Side-chain substitutions in a minibinder against a Coriobacteriales thioesterase

An exposed β-strand poses a particular chemical problem. Its backbone offers hydrogen bonds to almost any strand that lines up beside it, so a binder must achieve specificity through side chains, matching hydrophobic groups without stranding nearby charges away from water. The site studied here, on a thioesterase from Coriobacteriales, combined such a strand with helices bearing both acidic and basic residues.

Target sequence: MIEAGTKGHIEAIVTSEMTARAIGSGELEVLATPKLAALIEEAAWRSVSGALDEGQTTVGTKLELSHLAPTPTGMQLSCDTTLASVDGKRLTFSFEAHDGEGRVAEGTHERFIVDSDRFFAKASERAKG

Starting binder sequence: GRLPSLSELLREVELAPGETRRYTATFTENGREHTVTFDVRRDPDAPDGAPILSYPLLPGEEVSQEALRAAMVEAARQ

The predicted pose of the binder on its target:
Amino acid sequence: MIEAGTKGHIEAIVTSEMTARAIGSGELEVLATPKLAALIEEAAWRSVSGALDEGQTTVGTKLELSHLAPTPTGMQLSCDTTLASVDGKRLTFSFEAHDGEGRVAEGTHERFIVDSDRFFAKASERAKG
Amino acid sequence: GRLPSLSELLREVELAPGETRRYTATFTENGREHTVTFDVRRDPDAPDGAPILSYPLLPGEEVSQEALRAAMVEAARQ
Repeated sequence: MIEAGTKGHIEAIVTSEMTARAIGSGELEVLATPKLAALIEEAAWRSVSGALDEGQTTVGTKLELSHLAPTPTGMQLSCDTTLASVDGKRLTFSFEAHDGEGRVAEGTHERFIVDSDRFFAKASERAKG
Repeated sequence: GRLPSLSELLREVELAPGETRRYTATFTENGREHTVTFDVRRDPDAPDGAPILSYPLLPGEEVSQEALRAAMVEAARQ
């Protein structure tokens, strides 16, 4: 059973491939905001995956991210998520991210519990027009 | 002093391309047994980079970070 208060953690060392320059989201060799967003989502979805029913997953529906400081390559990044509320199939997380110099991001993230096969089948039907 | 990150401690972990590997670390501290499950992967765009680690935080239990990290490193070396 999924419980509010569930926490997730992810950590990585920023590589040149994670930079805004590398992925095309900006010109500088600092951690790309979209890459940080992906890591935050990963911490969140992995934190609850073991508590879901068989055949279920979660999908991201909203992300509000304030990216407050740049992190160059070689620094450690960590992201911590907290499941702040559960409302039926809607999951609301809060998060913070830190590097070795302090807090670099904060915000909220919403995910929805879905049946994996049914959700993917509906997505595939969209591609057929 | 300052402890190196788990990503640095596990830099040499061998993973197949695109693999996410789940480990279970078990250790005893103050007469209590603790079990932590953690996932290790590399960024597919950075196959030579240090690994990315994720795990749940254990609410309501105080666990030495040194003991937790040591157990995780030992589990990943198996």

All structures and changes in binding described here were computed from predicted interfaces, and none was measured.

In the starting model, the third strand of the 78-residue binder paired with the target's strand, with binder L53, Y55 and L57 making backbone hydrogen bonds to target E11, H9 and K7, respectively. The binder's first helix lay against target E11 and I13, while binder D39, R41 and D43 formed salt bridges with target R46, E42 and K35. Each mutant was built from, and compared with, the best design so far, called the reference. All substitutions were in the binder.

Mutant 1. S5N replaced a serine in the loop before the first helix, where it hydrogen-bonded to target Q76. The modelled interaction got stronger, and S5N was carried forward in the new reference. The asparagine itself only grazed Q76, but the backbones of binder P4 and L6 now hydrogen-bonded to that residue, and binder L3 rested on target E11. Binder I52 lost contact with target L39. The gain may have come from a resettling of the N-terminal segment more than from any direct contact of the new amide.

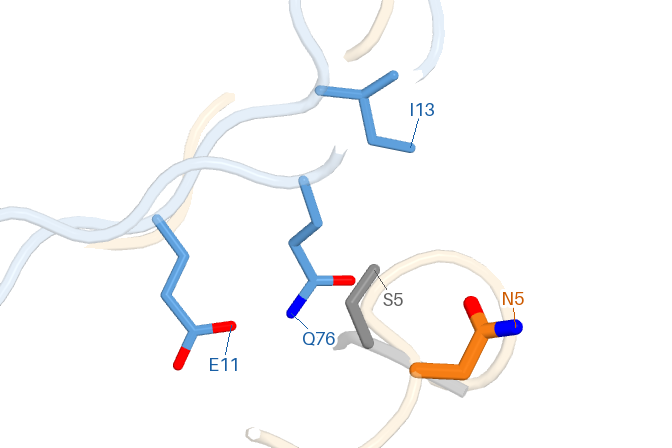
The S5N site with target E11, I13 and Q76, showing the old side chain in gray, the new one in orange and target residues in blue. The close-ups each come from a single predicted structure, whose polar contacts are dashed; the text counts only contacts that most of the models share.

Mutant 2. L6I altered a leucine in the first helix that lay against target E11, A12 and Q76 and made a backbone hydrogen bond to Q76. This was predicted to impair binding, so the reference stood. The isoleucine retained only the contact with E11. Although the two residues are isomers, isoleucine branches at the β-carbon, next to the backbone, and that shape probably fitted less well in this setting.

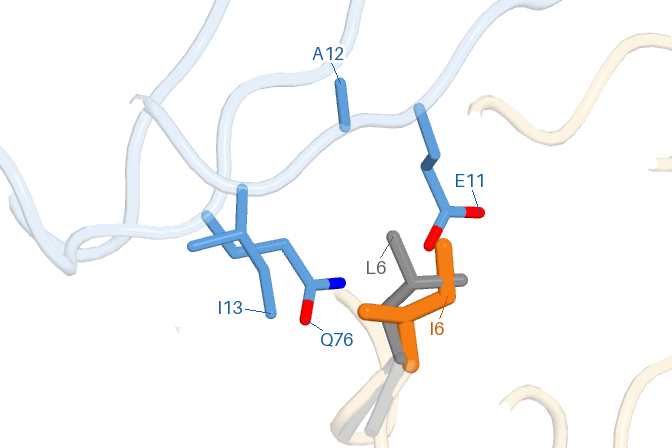
The L6I substitution near target E11, A12, I13 and Q76.

Mutant 3. L6I was combined with P56I, which replaced a third-strand proline resting on target S47. Predicted binding was essentially unchanged, and neither substitution was kept. This time I6 touched target E11, I13 and Q76 and preserved the backbone hydrogen bond, while I56 still met S47. Elsewhere, the salt bridge from binder D39 to target R46 disappeared, as did a potentially repulsive approach of binder R22 to the same arginine. P56I may have offset the cost of L6I, but it was never examined alone.

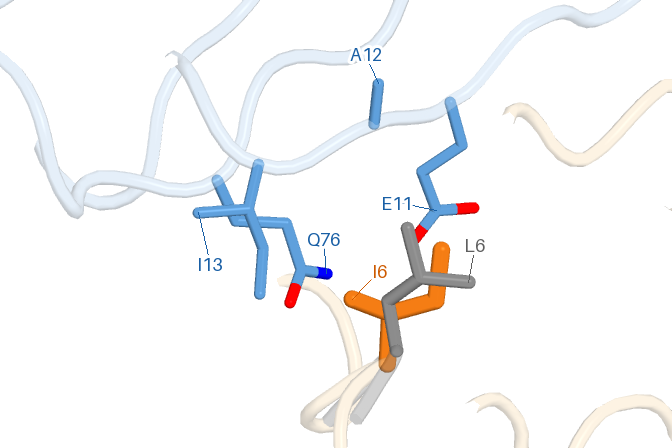
L6I in the double mutant, with target E11, A12, I13 and Q76.

Mutant 4. L53F and S54D changed adjacent residues of the pairing strand. L53 touched target E11 and shared backbone hydrogen bonding with it, and S54 lay against target I10. The modelled interaction became much weaker, and the pair was discarded. No reliable bound arrangement emerged, leaving no new contacts to interpret. A bulky ring might have crowded the strand, or a carboxylate might have been poorly accommodated beside the hydrophobic I10, but the two effects could not be separated.

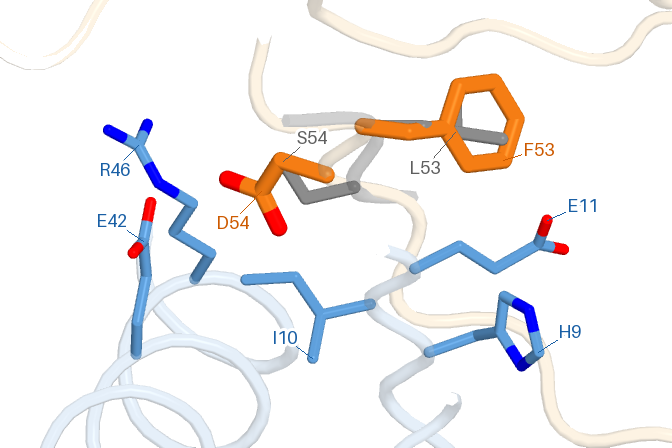
The L53F and S54D mutant laid onto the reference pose, with target H9, I10, E11, E42 and R46.

Mutant 5. A46T enlarged an alanine that touched target E17 from the loop preceding the third strand. Predicted binding weakened, and the alanine stayed. The threonine contacted and hydrogen-bonded to target T15 in place of E17, and several N-terminal contacts rearranged. A new hydrogen bond need not be a net gain, because both partners give up bonds to water, and here the branched side chain may also have disturbed the loop.

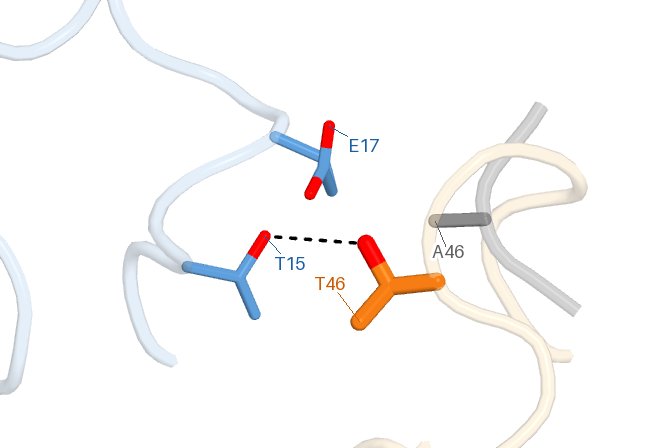
The A46T substitution beside target T15 and E17.

Mutant 6. P59D replaced a loop proline just beyond the third strand, which nestled against target E3, G5 and T6. The substitution was predicted to impair binding severely and was rejected. The model could not place this binder with confidence. Aspartate lacks the ring that restrains the backbone and supplies a compact nonpolar surface, and its charge could have been a further liability near E3.

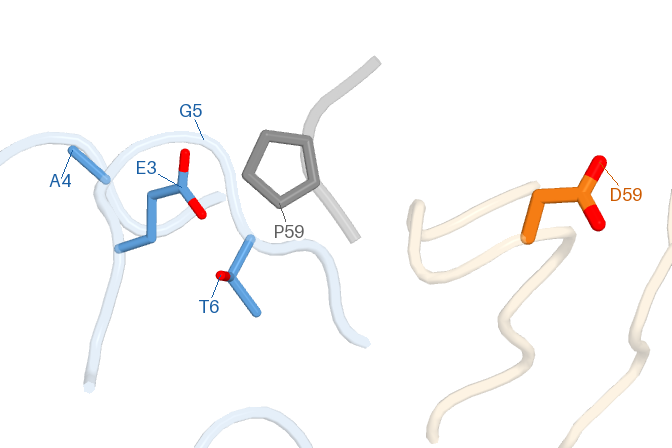
The P59D mutant laid onto the reference pose, with target E3, A4, G5 and T6.

Mutant 7. P59L put leucine at the same position, facing target E3, G5 and T6. The modelled interaction again got much weaker, and proline was retained. Leucine reached only T6, and binder P56 lost its contact with target S47. Since both a charged and a hydrophobic replacement fared badly, the shape and rigidity of proline were probably what suited this site.

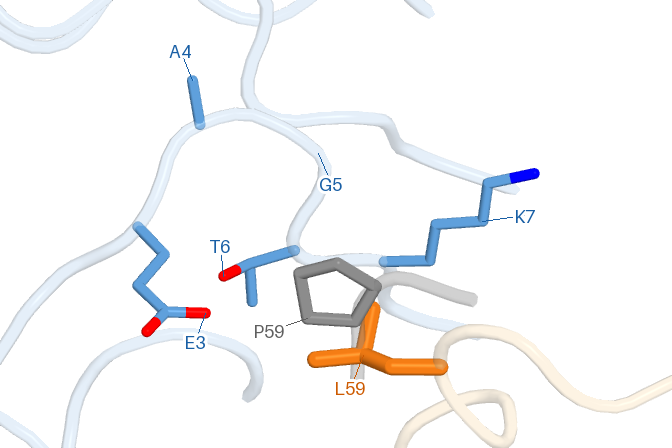
The P59L substitution with target E3, A4, G5, T6 and K7.

Mutant 8. L3F and D43L altered two separate loops. L3 lay on target H9 and E11, and D43 formed the salt bridge with target K35. Together they caused a large loss of predicted binding, and both were dropped. The phenylalanine shifted to target S78, while L43 found no consistent partner. Losing the ion pair was a plausible cause, although the displaced N-terminal contact could also have contributed.

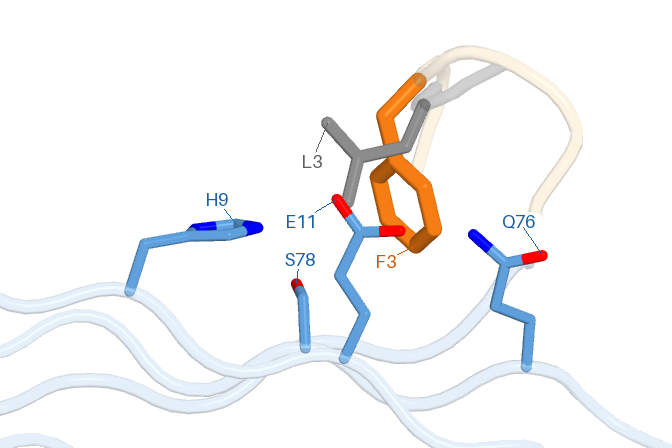
L3F in the double mutant, with target H9, E11, Q76 and S78.

Mutant 9. S54E lengthened and charged the strand serine that lay against target I10. Binding was predicted to suffer greatly, leaving the reference in place. The glutamate touched I10 and target R46 but formed no salt bridge, and binder D39 lost its own bridge to R46. An uncompensated charge beside a hydrophobic residue would be costly, an explanation also consistent with the aspartate in mutant 4.

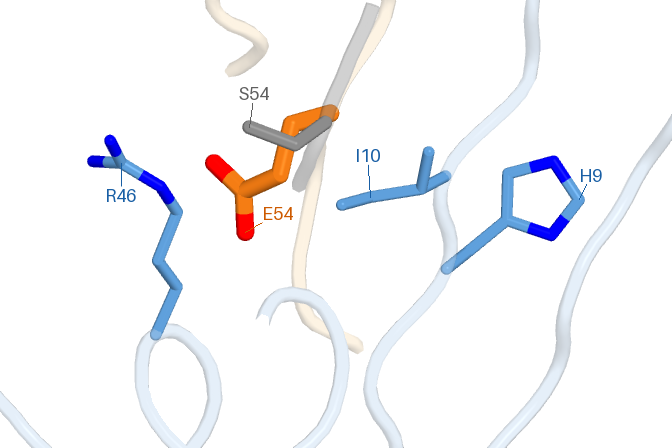
The S54E substitution near target H9, I10 and R46.

Mutant 10. A46V returned to the loop alanine that touched target E17. The modelled interaction weakened sharply, and the substitution was not adopted. Valine contacted both T15 and E17 of the target, and the binder's N-terminal contacts shifted again, so the local packing did not itself explain the loss. Valine and threonine are both β-branched, which suggested that this loop accommodated branching poorly. Threonine's hydrogen bond may have softened the penalty in mutant 5.

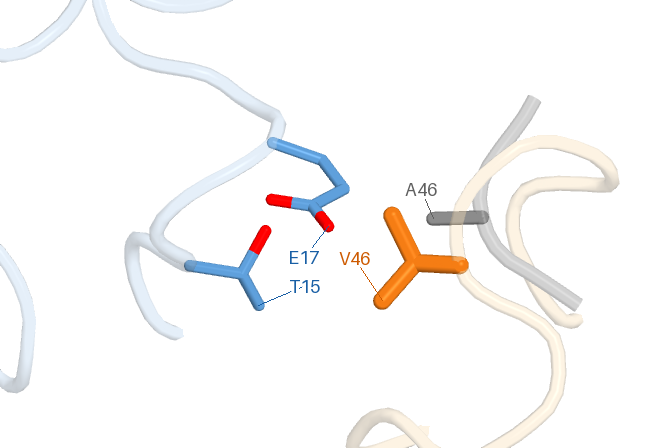
The A46V substitution beside target T15 and E17.

Mutant 11. I52T changed a third-strand isoleucine that packed against target I10 and A12. The result was far weaker predicted binding, and isoleucine was kept. Threonine touched the same residues, so the difference presumably lay in the character of the contact. It offered less nonpolar surface and brought a hydroxyl group into a hydrophobic patch.

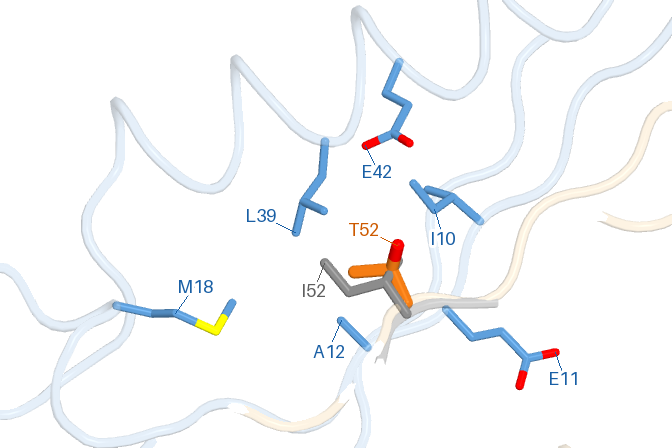
The I52T substitution with target I10, E11, A12, M18, L39 and E42.

Mutant 12. D43Q exchanged the loop aspartate paired with target K35 for a neutral amide. This was predicted to impair binding markedly, and the reference was unchanged. Glutamine lost the salt bridge and merely brushed target T15 and M18. As a single substitution, it showed that a change at position 43 sufficed for a large loss. Together with the leucine in mutant 8, it suggested that the negative charge mattered.

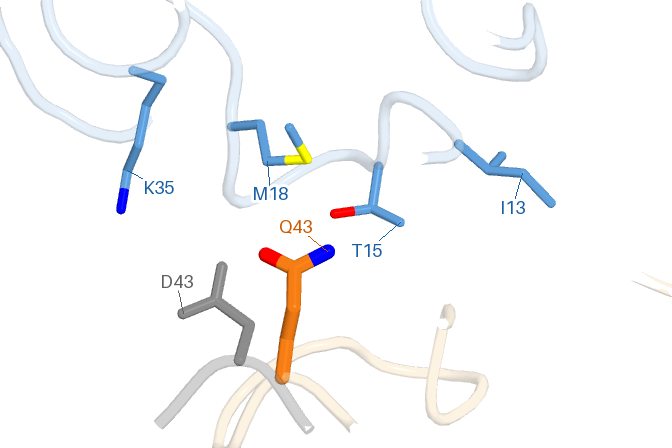
The D43Q substitution with target I13, T15, M18 and K35.

Mutant 13. R69K replaced an arginine in the second helix that formed a salt bridge with target E11. The modelled interaction got weaker, so arginine remained. Despite carrying the same charge, lysine made no persistent contact with the target. Arginine's longer reach and broad guanidinium group probably allowed it to engage a carboxylate that lysine could not hold.

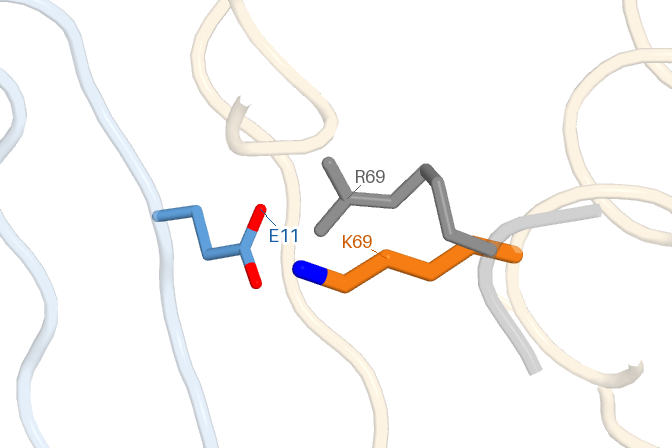
The R69K substitution and target E11.

Mutant 14. L10F and D43E were introduced together. L10, in the first helix, only grazed target I13, while D43 paired with target K35. The combination was predicted to improve binding, and both substitutions entered the reference. F10 had no stable target contact, and E43 preserved the salt bridge. Binder N5 now hydrogen-bonded to target E11 and touched I13 and Q76, while the L3 and P4 contacts gained in mutant 1 disappeared. The longer acid may have reached K35 more comfortably, or the ring may have adjusted the helix, but neither substitution could be credited alone.

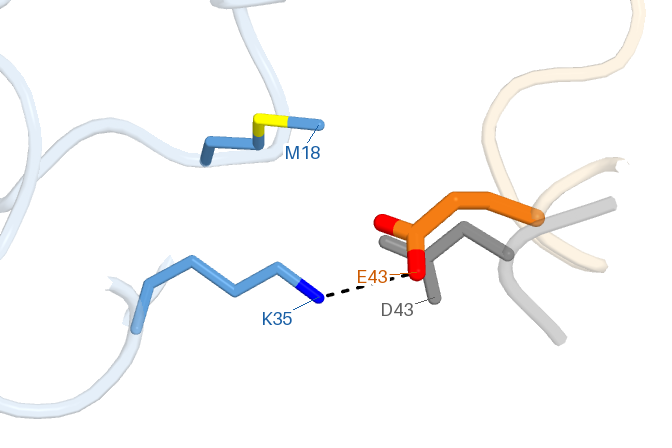
D43E in the double mutant, with target M18 and K35.

Mutant 15. L53V shortened a pairing-strand residue whose contact in the current reference was backbone hydrogen bonding with target E11. The modelled interaction strengthened, and this mutant became the reference. The backbone pairing persisted and no new contact appeared to account for the gain. Valine strongly favors β-structure, so it may have helped hold the strand in its pairing conformation.

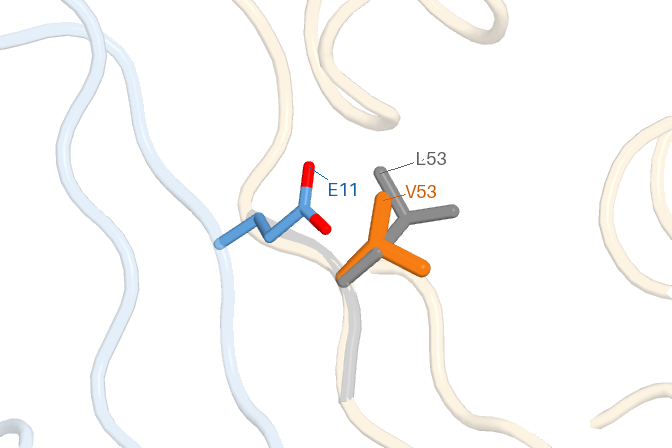
The L53V substitution opposite target E11.

Mutant 16. V53R and L57D placed charges at strand positions whose backbones bonded to target E11 and K7, respectively. Predicted binding fell steeply, and neither was retained. No dependable model of the complex was obtained. Each new charge was opposite to that of its target partner, but the original bonds involved the backbone, and nothing guaranteed that the side chains would meet. Removing hydrophobic groups, or introducing aspartate with its low strand propensity, may have destabilized the strand, though the responsible substitution remained unknown.

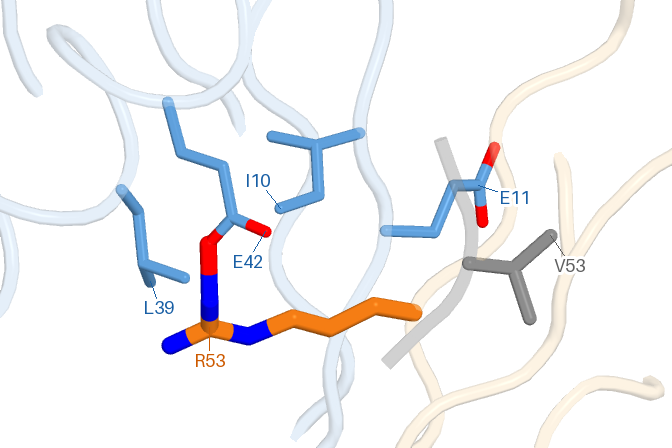
V53R in the double mutant, with target I10, E11, L39 and E42.

Mutant 17. Y55N replaced a strand tyrosine that both packed against target H9 and hydrogen-bonded to its backbone. The modelled interaction got far weaker, and tyrosine was retained. Asparagine kept the backbone pairing but lost the side-chain packing. Binder I52 also moved from target A12 toward M18, and binder P59 lost contact with target E3 and G5. The aromatic ring probably helped to seat the whole strand.

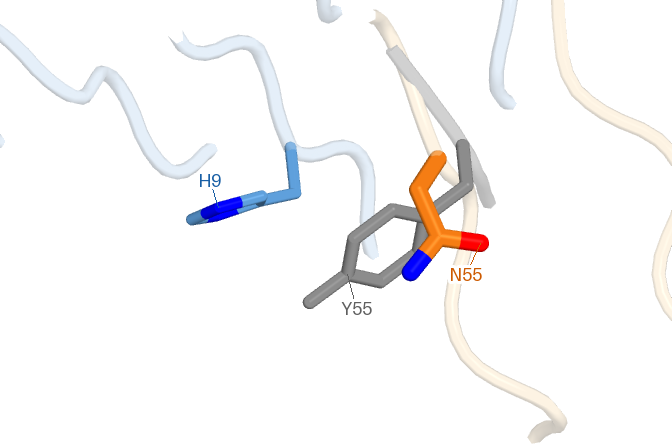
The Y55N substitution beside target H9.

The best design overall was mutant 15, carrying S5N, L10F, D43E and L53V. Its interface was modelled with confidence, and its predicted binding was far stronger than that of the starting design.

Final binder sequence: GRLPNLSELFREVELAPGETRRYTATFTENGREHTVTFDVRREPDAPDGAPIVSYPLLPGEEVSQEALRAAMVEAARQ

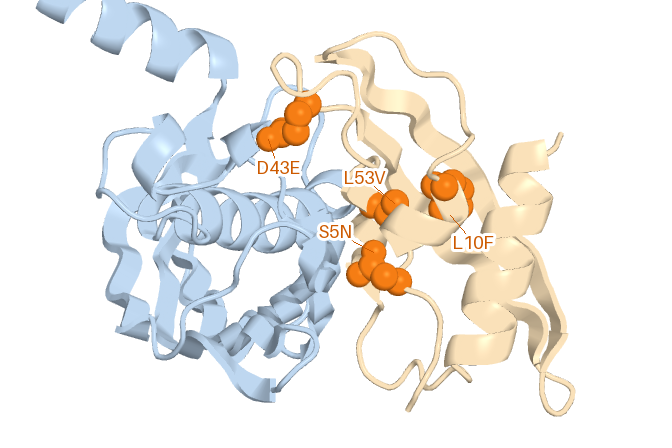
The whole final complex, with the target in pale blue, the binder in pale orange and the side chains that differ from the start as orange spheres.

For this target, the predictions favored a binder strand paired with target K7, H9 and E11 and supported by well-matched side chains. On the binder, these were a hydrophobic isoleucine at 52 against target I10 and A12, a strand-forming valine at 53, a small neutral residue at 54, an aromatic ring at 55 against target H9, and proline at 59 against target E3, G5 and T6. Around the strand, they favored an acid at 43 for target K35, arginine at 69 for target E11, and asparagine at 5 with leucine at 6 near target E11 and Q76. They disfavored new charges along the pairing strand, smaller polar residues at 52 or 55, neutral residues at 43, replacement of proline 59, and β-branched residues in place of alanine 46.